Tuning a helical minibinder against 5-hydroxyisourate hydrolase

An arginine stands beside a pair of histidines on the strands of 5-hydroxyisourate hydrolase, an enzyme of uric acid breakdown, here from the Terrabacteria group. This polar cluster is part of a site that also includes leucines, tyrosines, a short loop and the tail of the chain. Our 91-residue minibinder meets it with its second and third helices. All structures here are computer models, and every binding outcome is a prediction drawn from them, with nothing measured.

Target sequence: MSLSTHVLDAALGRPAAGVAVALTAPDGTVREGVTDDDGRIGDLAPGALPGGTYRLRFDTGSYFSATGQAGFYPEVVVAVTVDADRPHTHVPLLLSPFSYSTYRGS

Starting binder sequence: HLSLAARVIFSIIDRIEESFIRQVEGYPNYEALKRIIRLIMDDLREQRAGAGNLKEAKEDLRQELIAIKGIFLAMFGVNLDISEFERELSQ

Predicted starting complex, target first:
């Protein structure tokens, strides 16, 4: 079972490239990645994830600074439930300077 | 190699994409909305490339469309009409 994310810049209407993301597993293990030109991290958590609560931390402050946007969020942290019985968990983030949305991609 | 279930779901997603793009044509930020819709639809396809159970894939997609409709209203003030697809995906 694996986990992926996709960060979209909802204000500029494009993928949010260069966003640093940290994934914290239930046991405290941290995996890190940076979104590519399509706004994706393809192997943030490849394979064999145990079920439980995971936390995604997005460095949105650095992203806003790098793109010349005045944003409200120095970071975004999303806690999600990973079900070990699912083959994959996908967590998109739609990011604007003063609003964000996330949902479970299925 | 796509299963039969995935091929059916991709066909539905293609129609959803076309419908959503038409629905945003009157908005001042149309170009950005169009790009966001295409990126979301690409996610929907990618997540369903391994679908093996059509009924489950339809229900998952139906729930995700409800979320996308809510997001578009909240973030963009765009009220996407999903009723045609919601009914189809419930069958």
């Amino acid at each position: 079972m694996s986990l992926s994310t996709h960060v979209l810049d909802a204000a500029l209407g494009r993928p949010a490239a260069g966003v640093a993301v940290a994934l914290t597993a239930p046991d405290g293990t941290v995996r890190e990645g940076v979104t590519d030109d399509d706004g994706r991290i393809g192997d943030l958590a490849p394979g064999a994830l145990p079920g439980g609560t995971y936390r995604l931390r997005f460095d949105t402050g650095s992203y806003f600074s790098a793109t010349g946007q005045a944003g409200f969020y120095p970071e975004v942290v999303v806690a999600v439930t990973v079900d070990a019985d699912r083959p994959h968990t996908h967590v998109p983030l739609l990011l604007s300077p003063f609003s964000y949305s996330t949902y479970r991609g299925s | 190699h796509l299963s039969l279930a995935a091929r059916v779901i991709f066909s539905i997603i293609d129609r959803i994409e076309e419908s959503f793009i038409r629905q945003v044509e009157g908005y001042p930020n149309y170009e950005a909305l169009k790009r966001i819709i295409r990126l979301i639809m690409d996610d929907l396809r990618e997540q369903r490339a391994g679908a093996g159970n059509l009924k489950e894939a339809k229900e998952d997609l139906r729930q995700e469309l409800i979320a996308i409709k809510g997001i578009f209203l909240a973030m963009f003030g765009v009220n996407l009409d999903i009723s045609e697809f919601e009914r189809e995906l419930s069958q």

At the outset, the binder's second helix runs from the target's L12 and G13 loop, past L8, to H6, R40 and H90. The third helix lies along the target's L94, Y100, Y103 and terminal S106. Each step makes one swap in the template, meaning the best design so far. Swaps always refer to binder positions.

We begin with D60Q, which leaves predicted binding about the same. On the third helix, aspartate and glutamine both rest against the target's S106 and hydrogen-bond to it through their backbone. A backbone bond needs no particular side chain, which may explain the indifference. The template keeps D60.

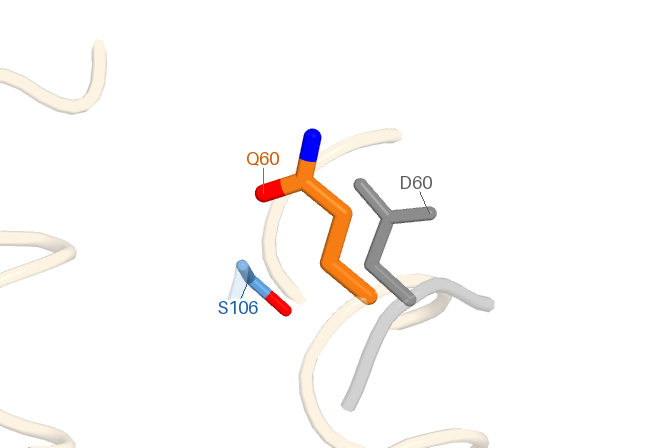
D60Q beside the target's S106, with the old side chain gray, the new one orange and target residues blue. In every panel, a dashed line is a polar contact in that particular model; some don't hold up in repeat predictions, and the text doesn't count them.

With E46H, on the second helix, the design is expected to be a stronger binder. The glutamate forms a salt bridge with the target's R40, whereas histidine simply lies against that arginine. An exposed salt bridge can be worth little because water competes for both charges, and a flat ring may suit arginine's flat end better. H46 joins the template.

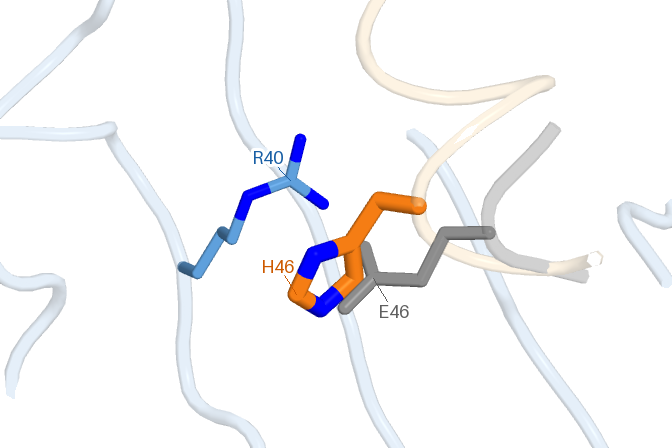
E46H with the target's R40.

R48P is predicted to impair binding. Arginine at this second-helix position hydrogen-bonds to the target's S106. Proline touches the target's H88 instead, and the binder's neighboring Q47 shifts from H90 to S106. Proline lacks the backbone hydrogen that a helix relies on, so local distortion is a plausible cause. R48 stays.

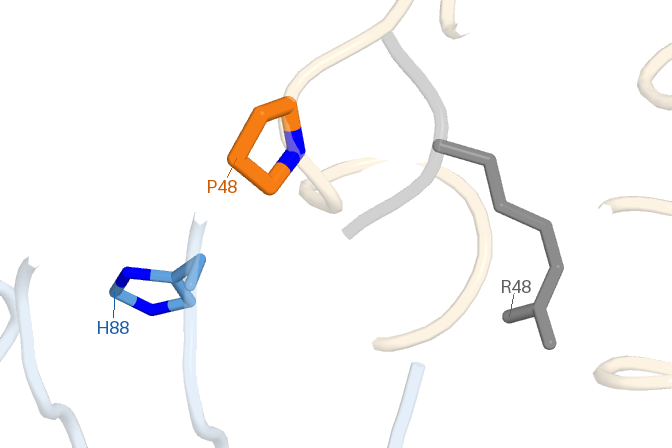
R48P near the target's H88, with the old binder laid onto the new pose.

The next step, A67M, ranks lower. Alanine on the third helix already sits against the target's Y103, and methionine finds no additional partner. The longer chain may be awkward in a space that a methyl group fills adequately, so alanine is retained.

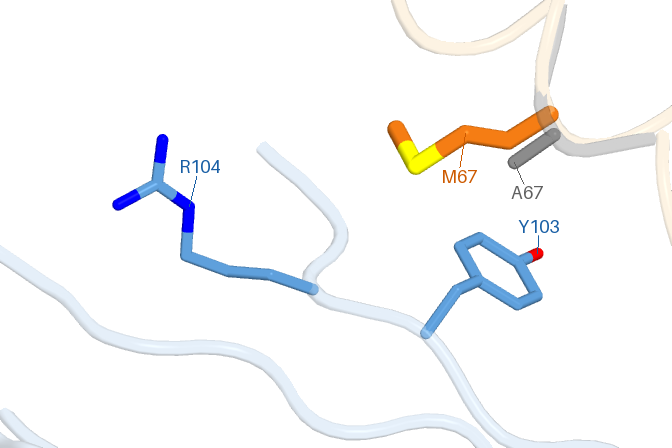
A67M with the target's Y103 and R104.

I40L makes no appreciable difference to the prediction. The binder's isoleucine, on the second helix, only grazes the target's L8, L94 and Y103, while leucine settles against L8 and L94. Either hydrophobic shape seems acceptable, and the template keeps I40.

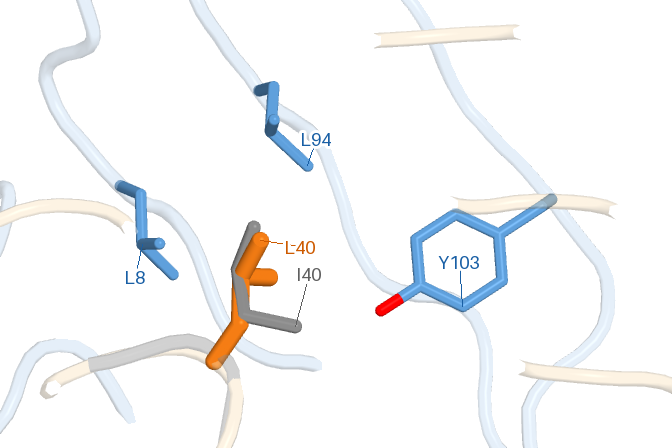
I40L among the target's L8, L94 and Y103.

Swapping in a ring on the third helix, I68Y, is computed to be unfavorable. Isoleucine makes only glancing contact with the target's Y103, whereas tyrosine presses on L94 and Y103 and hydrogen-bonds to the latter. These richer contacts do not explain the result, though crowding is possible. I68 remains.

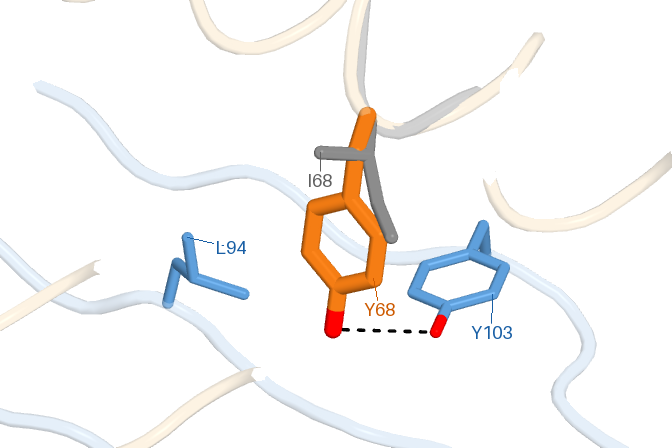
I68Y with the target's L94 and Y103.

H46Q makes the design less likely to bind, by the model. Glutamine leans on the target's R40 just as histidine does. Since both can be neutral, shedding glutamate's charge is probably not the whole reason for the earlier gain, and the ring itself may matter. The template holds on to H46.

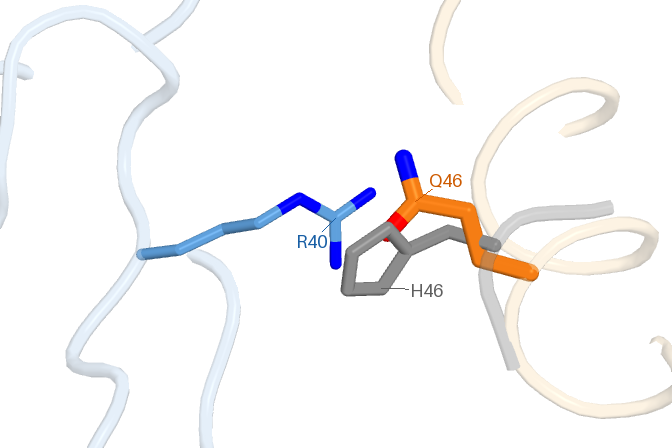
H46Q next to the target's R40.

R48I is expected to give a weaker binder. Isoleucine scarcely reaches the target's S106 and cannot form arginine's hydrogen bond, and the binder's D60 also loses its packing there. Like proline, though less severely, this branched residue is a poorer helix former than arginine, which could contribute. It is set aside.

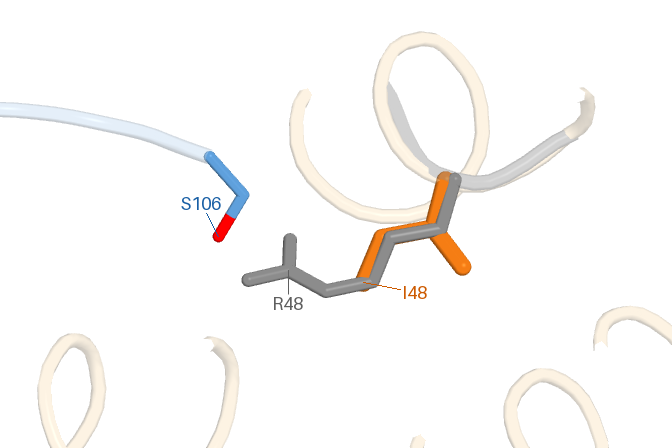
R48I near the target's S106.

D43H ranks far lower. From the second helix, aspartate reaches into the target's polar cluster, forming a salt bridge with R40 and hydrogen bonds with H6 and H90. Histidine touches the same residues and hydrogen-bonds to R40 and H90, but it is bulkier and has no negative charge. A compact acid appears to matter here, and D43 is kept.

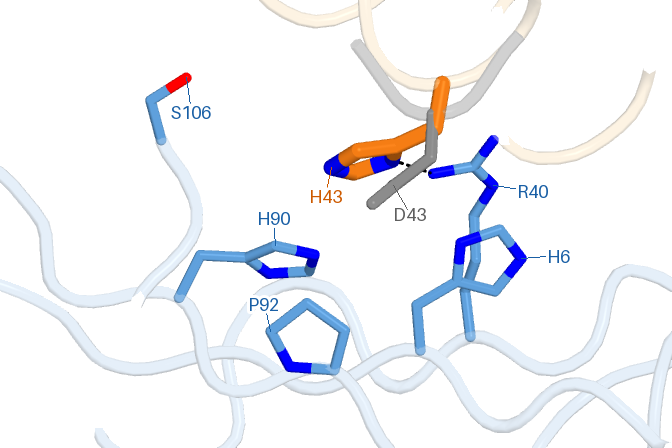
D43H among the target's H6, R40 and H90.

At the same position, D43L is predicted to impair binding severely. The model cannot place this binder with confidence, so there are no new contacts to read. Leucine is close to aspartate in shape but offers neither charge nor side-chain hydrogen bonds, which supports the inference that the cluster wants an acid. D43 stays again.

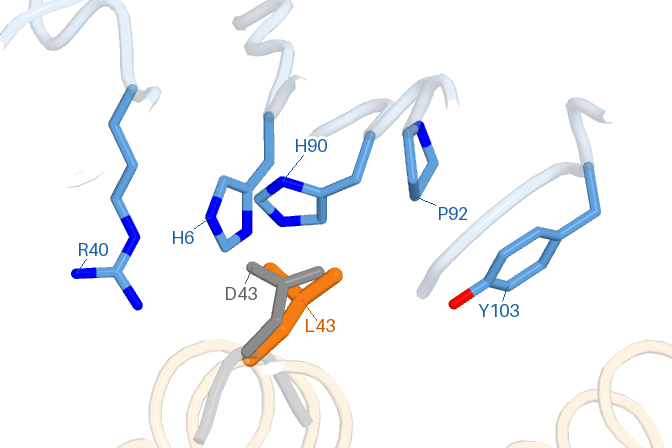
D43L with the target's H6, R40 and H90.

L44R is computed to be favorable. Leucine on the second helix has no consistent partner, while arginine extends to the target's G105, lying against it and hydrogen-bonding to its backbone. The binder's D60 also gains a salt bridge with the target's R86. The hydrogen bond from D43 to the target's H6 and that from R48 to its S106 both disappear, so neither seems essential. R44 enters the template.

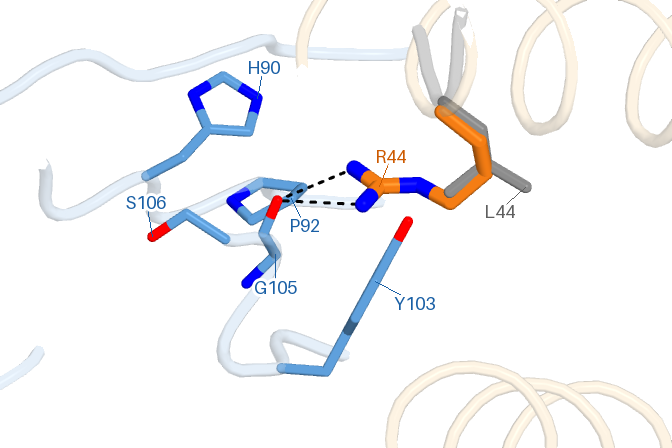
L44R with the target's Y103, G105 and S106.

With F76I, the design is much less likely to bind, by the model. The third-helix phenylalanine rests on the target's A10, and with isoleucine no reliable pose emerges. So modest a contact hardly explains so large an effect, and the ring may also brace the binder's own helices. F76 is retained.

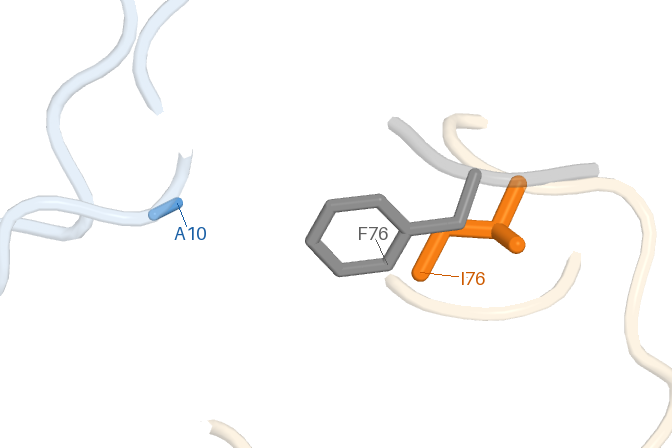
F76I beside the target's A10.

R44A ranks lower than the template. Alanine has no lasting contact with the target, so the packing and backbone hydrogen bond at G105 are gone. As with the original leucine, the side chain seems unable to span the gap to the target's tail. Arginine remains.

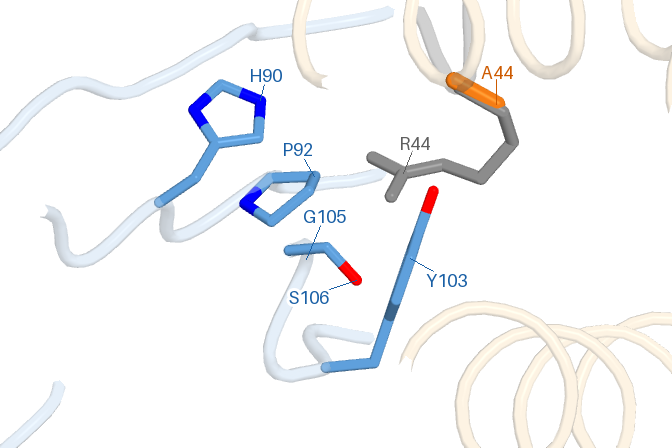
R44A with the target's Y103, G105 and S106.

M75S is predicted to weaken binding. Methionine on the third helix spreads across the target's L94, S99, Y100 and S101, while serine only brushes S101. The binder's R35 also loses its hydrogen bond to the target's L12 backbone. A small polar group probably leaves the hydrophobic patch uncovered, and the template keeps M75.

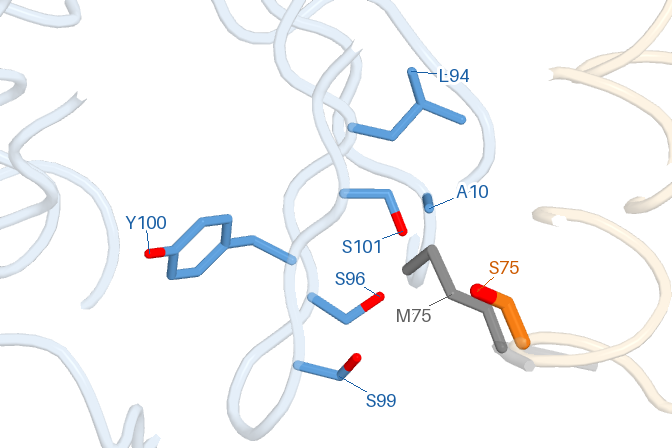
M75S with the target's L94, S99, Y100 and S101.

A32L is expected to make a far stronger binder. Alanine on the second helix has no regular contact with the target, and leucine only skims the loop from A10 to G13. Farther away, the binder's R44 gains packing and a hydrogen bond with the target's Y103, and E64 bonds to the backbone of S106, while M75 lets go of S99 and Y100. The light local contact does not account for the size of the gain, so leucine may help seat the whole binder. L32 is carried forward.

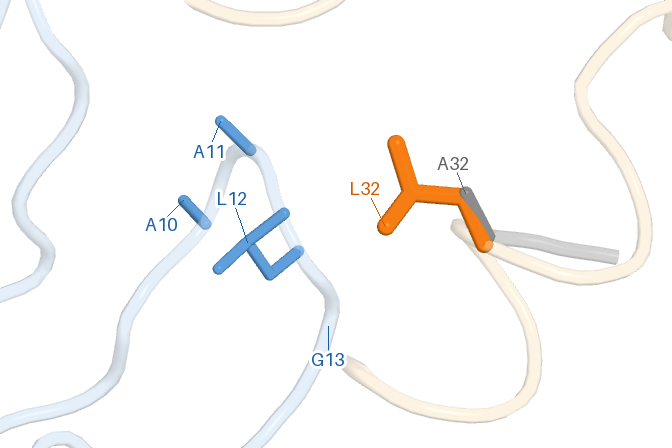
A32L along the target's A10, A11, L12 and G13.

Q47V is computed to be strongly unfavorable. Both side chains touch the target's H90 from the second helix, but with valine the binder's R44 loses its hold on G105, and I68 loses its contact with Y103. A short, branched, nonpolar residue may fit poorly beside the histidine and shift the helix. Q47 stays.

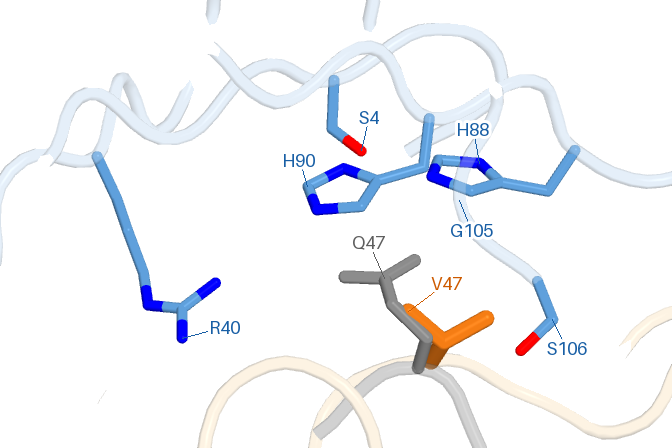
Q47V with the target's H90 and nearby H88, G105 and S106.

After I36T, the design ranks lower. Isoleucine on the second helix sits against the target's A10, whereas threonine only grazes L8 and G13. Some contacts appear elsewhere, but a smaller side chain bearing a hydroxyl is probably a poor match for this nonpolar spot. The template retains I36.

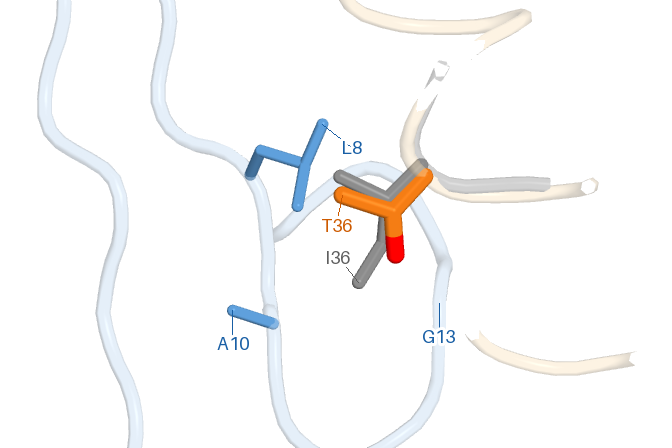
I36T with the target's L8, A10 and G13.

R35W lowers the modeled likelihood of binding. Arginine on the second helix hydrogen-bonds to the backbone of the target's L12 and G13. Tryptophan still touches G13 but makes neither bond. The loop's exposed backbone seems better served by a flexible hydrogen-bond donor than by a broad ring, so R35 is kept.

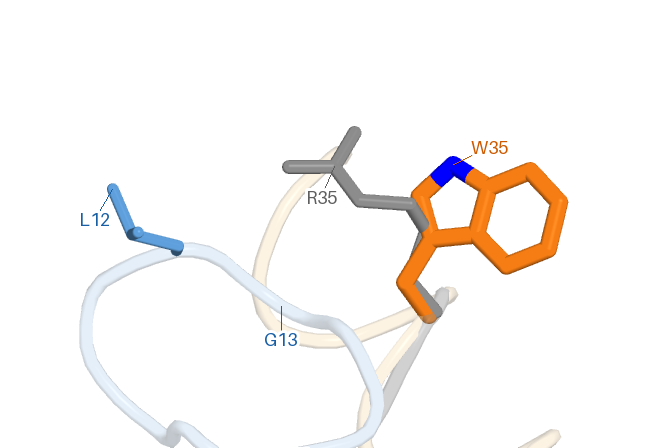
R35W beside the target's L12 and G13.

R44F leaves the prediction essentially level. Phenylalanine has only slight contact with the target's Y103 and gives up arginine's hydrogen bonds to Y103 and G105. Meanwhile the binder's R48 and D60 regain contact with the target's S106, and E64 packs against Y103, which may compensate. Arginine's particular bonds are evidently replaceable in this design, but with no predicted gain the template keeps R44.

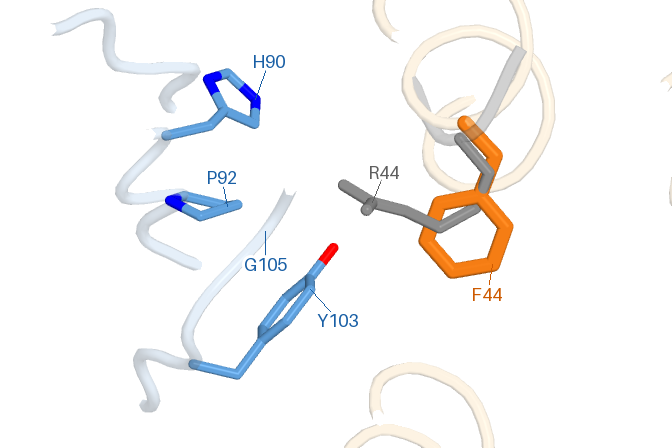
R44F with the target's Y103 and G105.

The best design overall carries E46H, L44R and A32L. It ranks far higher than the starting binder, and its interface is predicted with confidence.

Final binder sequence: HLSLAARVIFSIIDRIEESFIRQVEGYPNYELLKRIIRLIMDDRRHQRAGAGNLKEAKEDLRQELIAIKGIFLAMFGVNLDISEFERELSQ

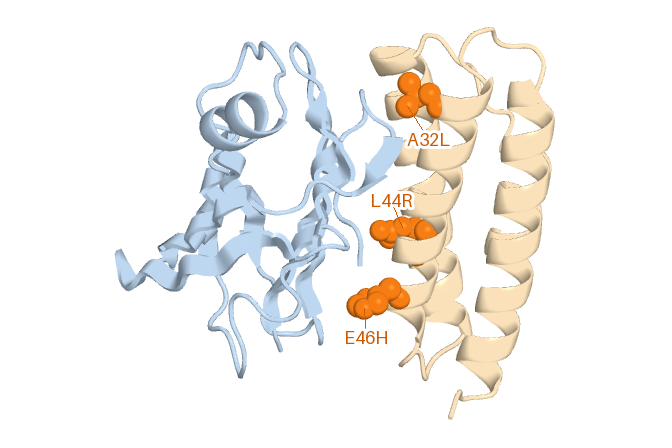
The whole final complex, with the target pale blue, the binder pale orange and side chains that differ from the start as orange spheres.

The predictions favor a binder that answers the target's R40 and histidines with an aspartate at position 43, supported by histidine at 46 and glutamine at 47. Around the target's A10 to G13 loop, they favor leucine at 32, isoleucine at 36 and phenylalanine at 76, with arginine at 35 to bond to the backbone. The target's L94 is better covered by methionine at 75 than by serine. Toward the target's Y103 and tail, arginine at 44 ranks above leucine or alanine, although phenylalanine does about as well. The modest swaps tried at binder positions 40 and 60 are tolerated.

The changes to avoid, by these predictions, are above all losing the acid at 43, the ring at 76 or the glutamine at 47. Also disfavored are small polar residues at 36 and 75, tryptophan at 35, proline or isoleucine at 48, and extra bulk at 67 or 68 against the target's Y103, even when that bulk adds contacts.